A nanobody against an HMA domain from Actinomycetota

Our starting design is a nanobody that lays its CDR3 along a strand of the target, an HMA domain-containing protein from Actinomycetota. Every structure and every change in binding here comes from computation, not experiment.

The target: MTTSIYTVIGMTCEHCVNSVSTEVGNLAGVKRVEVALDTGRVTVMSQGPLAAGQVAAAVEEAGYELATSGSGATR

The starting nanobody: QVQLQESGGGLVQAGGSLRLSCAASGIEGLPYDAAWYRQTPGKQRERIAIIRSSGRIDYVDSVKGRFTISRDDAKNTMYLQMNSLIPEDTAVYYCNLLVHDESRATLFWGRGTQVTVSS

Structure prediction before any mutation:
Amino acid sequence: MTTSIYTVIGMTCEHCVNSVSTEVGNLAGVKRVEVALDTGRVTVMSQGPLAAGQVAAAVEEAGYELATSGSGATR
Amino acid sequence: QVQLQESGGGLVQAGGSLRLSCAASGIEGLPYDAAWYRQTPGKQRERIAIIRSSGRIDYVDSVKGRFTISRDDAKNTMYLQMNSLIPEDTAVYYCNLLVHDESRATLFWGRGTQVTVSS
Repeated sequence: MTTSIYTVIGMTCEHCVNSVSTEVGNLAGVKRVEVALDTGRVTVMSQGPLAAGQVAAAVEEAGYELATSGSGATR
Repeated sequence: QVQLQESGGGLVQAGGSLRLSCAASGIEGLPYDAAWYRQTPGKQRERIAIIRSSGRIDYVDSVKGRFTISRDDAKNTMYLQMNSLIPEDTAVYYCNLLVHDESRATLFWGRGTQVTVSS
């Protein structure tokens, strides 16, 4: 079981949490997703490491942007 | 810690009925949205029914009129009554909860229960 922590930019309401949770939660191997609206933090528990970019793609599908170490994380 | 356990799956003839249960522990009286998903091999999980904390219920067209989602808040248990089953309903069925705690929400998946509909 692996725990990964991400920061999501642009979540400004409780409805945003539903979208991010659903898209990230539907990734293969994910068992639990916690989203904290006040910080933008997303904590993911999965059975194995998540592939690079899978979480970013899921967050973008939900309509938001991942703030990770990479060229795409800066706003 | 929230944990989910599905039960009620099995083998049933076409035209038959099954009732799936999803027992949740650790919710601590927090509001939650509850959903049933199903997955056939080689495809992504599809949400087929949801009951929101507000009480709003939605179904996908393929199960409307045949499946009913409900919950018993005293037992923290969600149900899916499946009637008029057809072979196309064969899948692994997953319980899914989104538990709300003020500014936080946590999504949980169950382990899944197999439903097989024979013709």

Numbering runs sequentially along each chain. The binder's Ser103, Ala105, Leu107 and framework Trp109 form backbone hydrogen bonds with the target's Leu37, Val35, Val33 and Lys31, respectively. Between them, binder Arg104 rests on target Ala36, Thr106 on Arg32 and Glu34, and Phe108 on Arg32. Against the target's helix, Leu98 meets Asn18, Leu107 meets Ser21, and Trp109 meets Gly25. Each step swaps binder residues in the running best.

We begin with His100Phe and Ser103Pro, and the binder is predicted to end up binding worse. His100 only grazed target Asn18, while Ser103 paired with Leu37. Proline has no backbone NH to donate, which could matter, but the variant cannot be placed reliably.

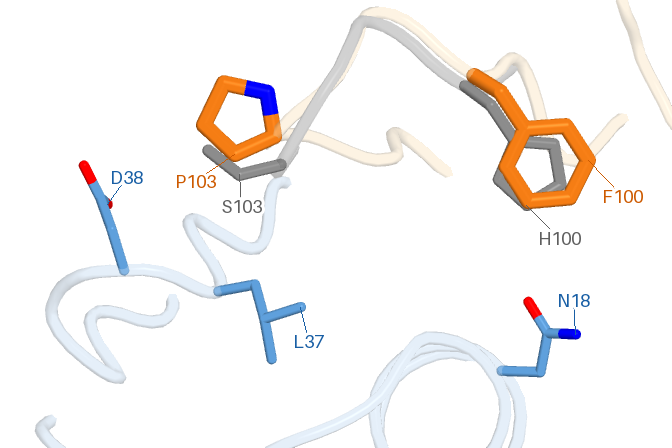
Ser103Pro and His100Phe near Asn18, Leu37 and Asp38, with old side chains gray, new ones orange and target residues blue. Each close-up shows one of several predicted models, with close polar atoms joined by dashes; the discussion ignores those that don't recur across predictions.

Asp33Thr, in CDR1, may render the binder far less potent at binding. The aspartate only brushed target Asn18, and the threonine variant has no dependable pose. So faint a contact does not explain so large a loss.

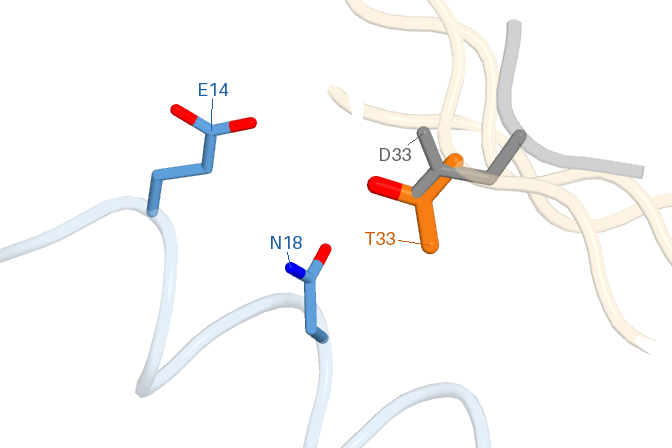
Asp33Thr beside target Glu14 and Asn18.

Next come Ser103Arg, Arg104Trp and Leu107Tyr, and predicted binding deteriorates sharply. The old residues touched target Leu37, Ala36, Ser21 and Val33. All three replacements are bulkier and might crowd the strand pairing, though the resulting pose is too uncertain to tell.

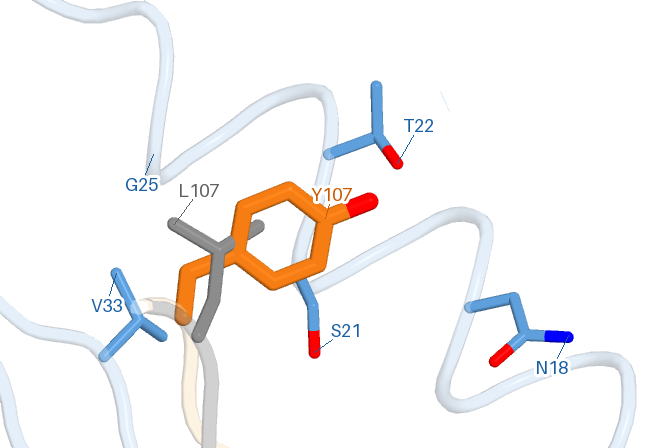
Leu107Tyr, laid onto the earlier pose, near target Asn18, Ser21 and Val33.

For the variant with Leu98Met, Ser103Gly and Leu107Arg, the modelled interface binds worse. Both leucines lay against the target's helix, and one now gives way to a charge, while glycine loosens the backbone opposite Leu37. With no clear placement, we cannot apportion blame.

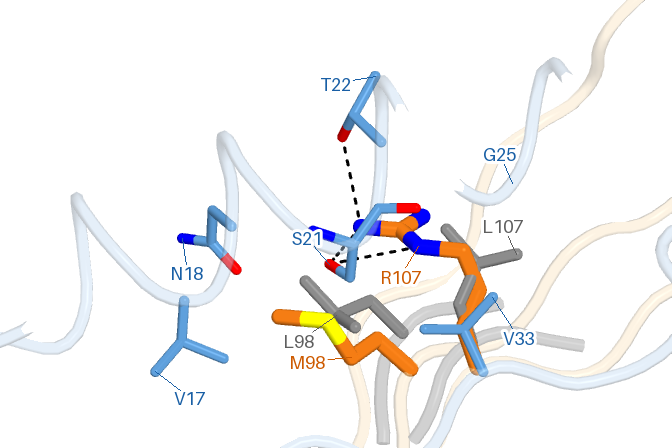
Leu107Arg and Leu98Met near target Val17, Asn18 and Ser21.

With His100Phe alone, the binder's predicted hold is weaker. A ring that could hydrogen-bond near target Asn18 becomes one that cannot, and the pose turns uncertain. Perhaps this polar spot suits phenylalanine poorly.

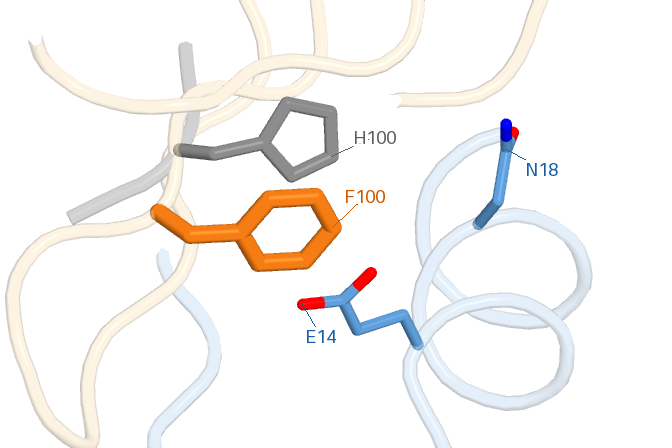
His100Phe beside target Glu14 and Asn18.

Glu102Arg, Ser103Asn and Leu107Gly together are a predicted regression from the running best. Arginine might seem a better neighbour for target Glu14, which Glu102 skimmed, but glycine removes the side chain that covered Ser21. No trustworthy pose emerges to separate these effects.

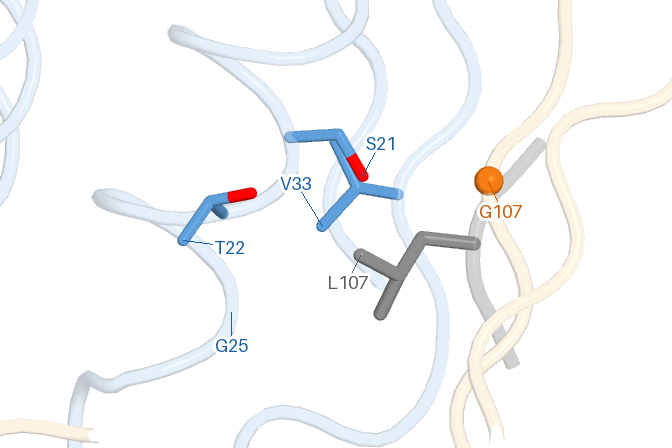
Leu107Gly near target Ser21, Gly25 and Val33.

As for Arg104Ile with Thr106Ala, the binder is expected to bind worse. The old pair lay over target Ala36, Arg32 and Glu34. Both swaps strip polar groups from beside a charged surface, but the new contacts cannot be read with confidence.

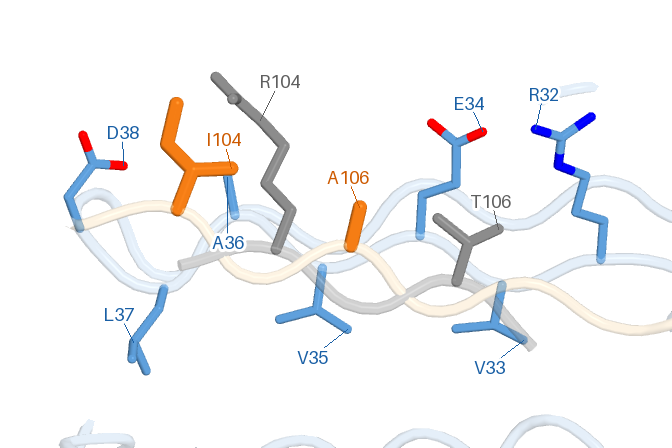
Arg104Ile and Thr106Ala along the target from Arg32 to Asp38.

Arg52Lys and Leu107Tyr may leave the binder less potent. Arg52, in CDR2, had no lasting contact with the target, whereas Leu107 sat on Ser21. Suspicion falls on the larger tyrosine, although it is not tested alone and the placement is doubtful.

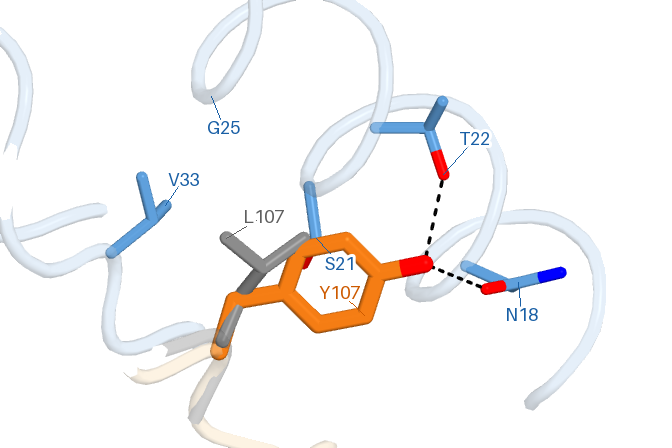
Leu107Tyr near target Ser21, Thr22 and Val33.

With Asp33Gln, Ser103Trp and Arg104Trp, computed binding deteriorates. The swaps alter a faint contact with target Asn18 and put two large rings where the binder met Leu37 and Ala36. Crowding is plausible, but the model settles on no firm arrangement.

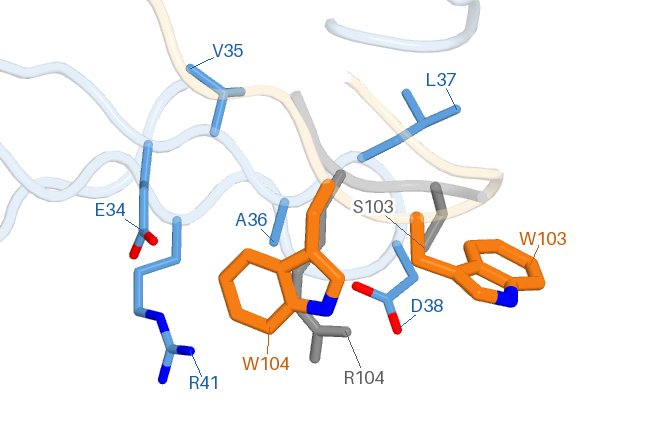
Ser103Trp and Arg104Trp near target Ala36, Leu37 and Asp38.

For the Phe108Trp variant, the interface is predicted to bind better. Like phenylalanine, tryptophan lies against target Arg32, and its broader ring may cover that side chain more fully. This becomes the running best.

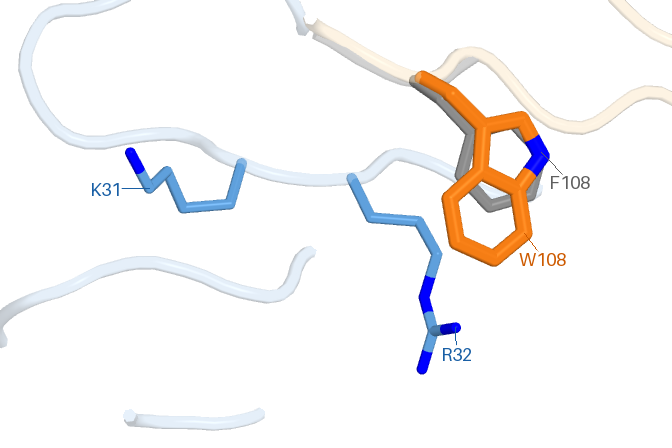
Phe108Trp beside target Lys31 and Arg32.

In the Thr106Leu variant, the modelled hold on the target is weaker. Threonine touched both Arg32 and Glu34, while leucine keeps only Glu34. Elsewhere, binder Leu107 gains packing against Val33, but Ser103 loses a contact it had with Asp38.

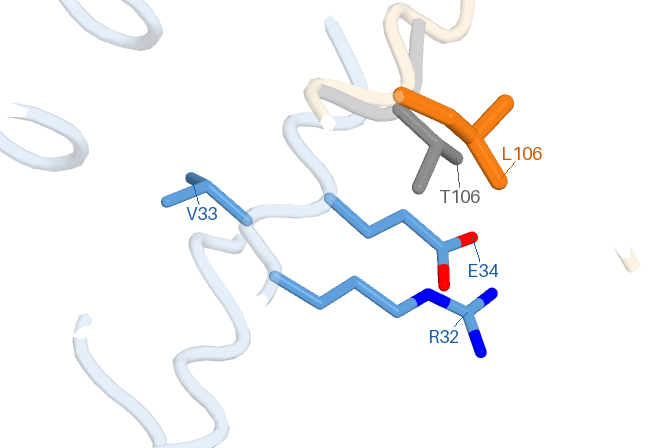
Thr106Leu over target Arg32, Val33 and Glu34.

His100Asn together with Thr106Leu is computed to be a regression. Where histidine grazed target Glu14 and Asn18, asparagine rests on the first and hydrogen-bonds to the second. Binder Ala105 also reaches Val17, and Trp109 regains its backbone bond to Lys31. However, Leu106 again misses Arg32, Ser103 leaves Asp38, and framework Arg45 loses a hydrogen bond to Asn26. A new hydrogen bond does not guarantee a net gain.

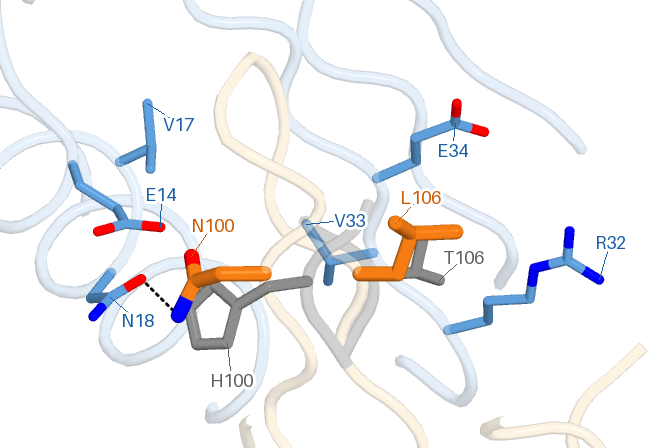
Thr106Leu and His100Asn near target Glu14, Asn18, Arg32 and Glu34.

As for His100Asn by itself, the binder ends up with worse predicted binding. This time asparagine, like histidine, merely skims target Glu14 and Asn18. Binder Arg104 shifts from Ala36 to Glu34, and Ser103 slips off Asp38.

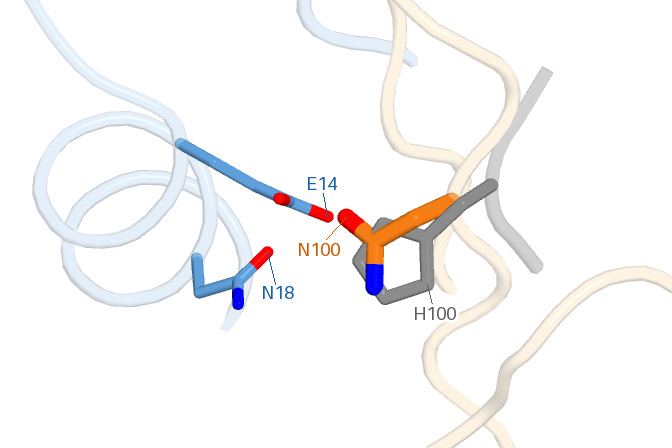
His100Asn beside target Glu14 and Asn18.

Thr106Leu with Trp108Val may make the binder more potent than the running best. Leu106 again touches only target Glu34, while valine takes over the contact with Arg32. Binder Val2 gains a hydrogen bond to Arg32 and Trp109 recovers its pairing with Lys31, although Gln44 and Arg45 let go of Asn26.

Since Thr106Leu alone lost ground, valine makes the difference in this setting. Tryptophan did well beside threonine, so perhaps a compact, strand-favoring residue fits better beside the larger leucine. We carry both swaps forward.

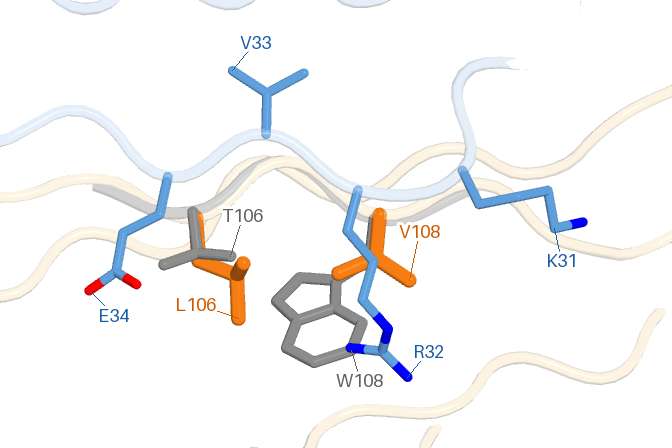
Thr106Leu and Trp108Val along target Lys31 to Glu34.

With Ala105Met and Leu107Asp, predicted binding deteriorates severely. These positions paired with target Val35 and Val33, and Leu107 also covered Ser21. A longer side chain and a possibly buried charge could both disturb that seam, but no reliable pose confirms it.

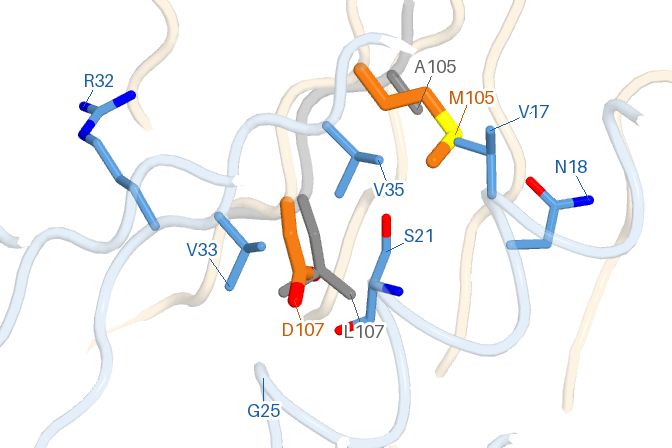
Leu107Asp and Ala105Met, laid onto the earlier pose, near target Val17, Ser21, Val33 and Val35.

For the variant with Leu106Phe and Leu107His, the computed interface binds far worse. Rigid rings replace the leucines that lay on target Glu34 and Ser21. They may fit poorly there, though the binder's position is now unresolved.

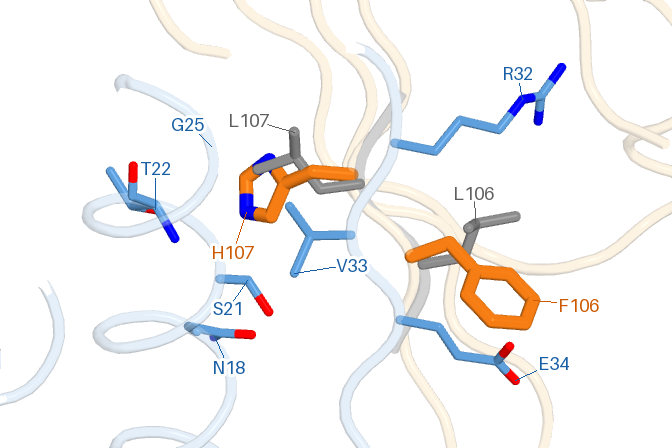
Leu107His and Leu106Phe, laid onto the earlier pose, near target Ser21, Val33 and Glu34.

With Ser53Arg, His100Asn and Arg104Gly, the binder's predicted hold is stronger. Position 53 in CDR2, previously without a steady contact, now just reaches target Glu14. Where histidine brushed Asn18, Asn100 hydrogen-bonds to both Glu14 and Asn18. Gly104 gives up arginine's salt bridge with Glu34 and its packing on Ala36, keeping only light touches nearby. Meanwhile, binder Ala105 settles against Val17, and Arg45 bonds to the backbone of Leu27.

Glycine may let the loop adjust so that asparagine reaches its partners, but His100Asn alone was unfavorable earlier, and no single swap can take the credit. All three are kept.

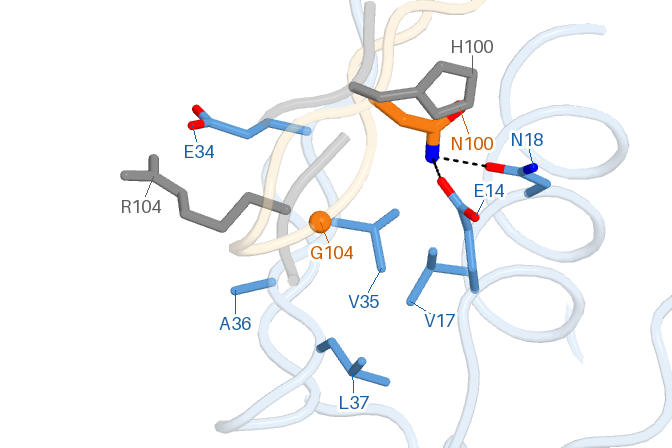
Arg104Gly and His100Asn near target Glu14, Asn18, Glu34 and Ala36.

That design is the best overall, with a confidently modelled interface and far better predicted binding than the start. It carries Ser53Arg, His100Asn, Arg104Gly, Thr106Leu and Phe108Val, and its Leu106 now touches target Arg32 as well as Glu34.

The final nanobody: QVQLQESGGGLVQAGGSLRLSCAASGIEGLPYDAAWYRQTPGKQRERIAIIRRSGRIDYVDSVKGRFTISRDDAKNTMYLQMNSLIPEDTAVYYCNLLVNDESGALLVWGRGTQVTVSS

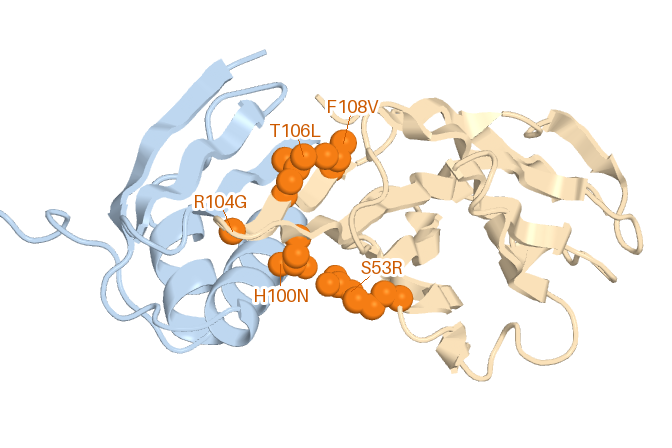
The final complex, with the target pale blue, the binder pale orange and side chains that differ from the start as orange spheres.

So what does this target want? The predictions favor a binder that extends its sheet, with Ser103, Ala105, Leu107 and Trp109 pairing along the target from Leu37 to Lys31. They favor small residues at binder positions 103 and 105, and hydrophobic ones against the helix: Leu98 on Asn18, Leu107 on Ser21 and Trp109 on Gly25. Over target Arg32 and Glu34, positions 106 and 108 are best chosen together, with leucine and valine the best pair tried. Near Glu14 and Asn18, a small polar Asn100 is favored, but only in the company of Arg53 and Gly104.

The predictions argue against phenylalanine at binder position 100 and threonine at 33. Every variant that replaced Ser103 or Leu107 also fared worse, as did those with tryptophan at 104, though always alongside other swaps. Above all, they favor preserving the strand pairing and judging neighbouring side chains as a group.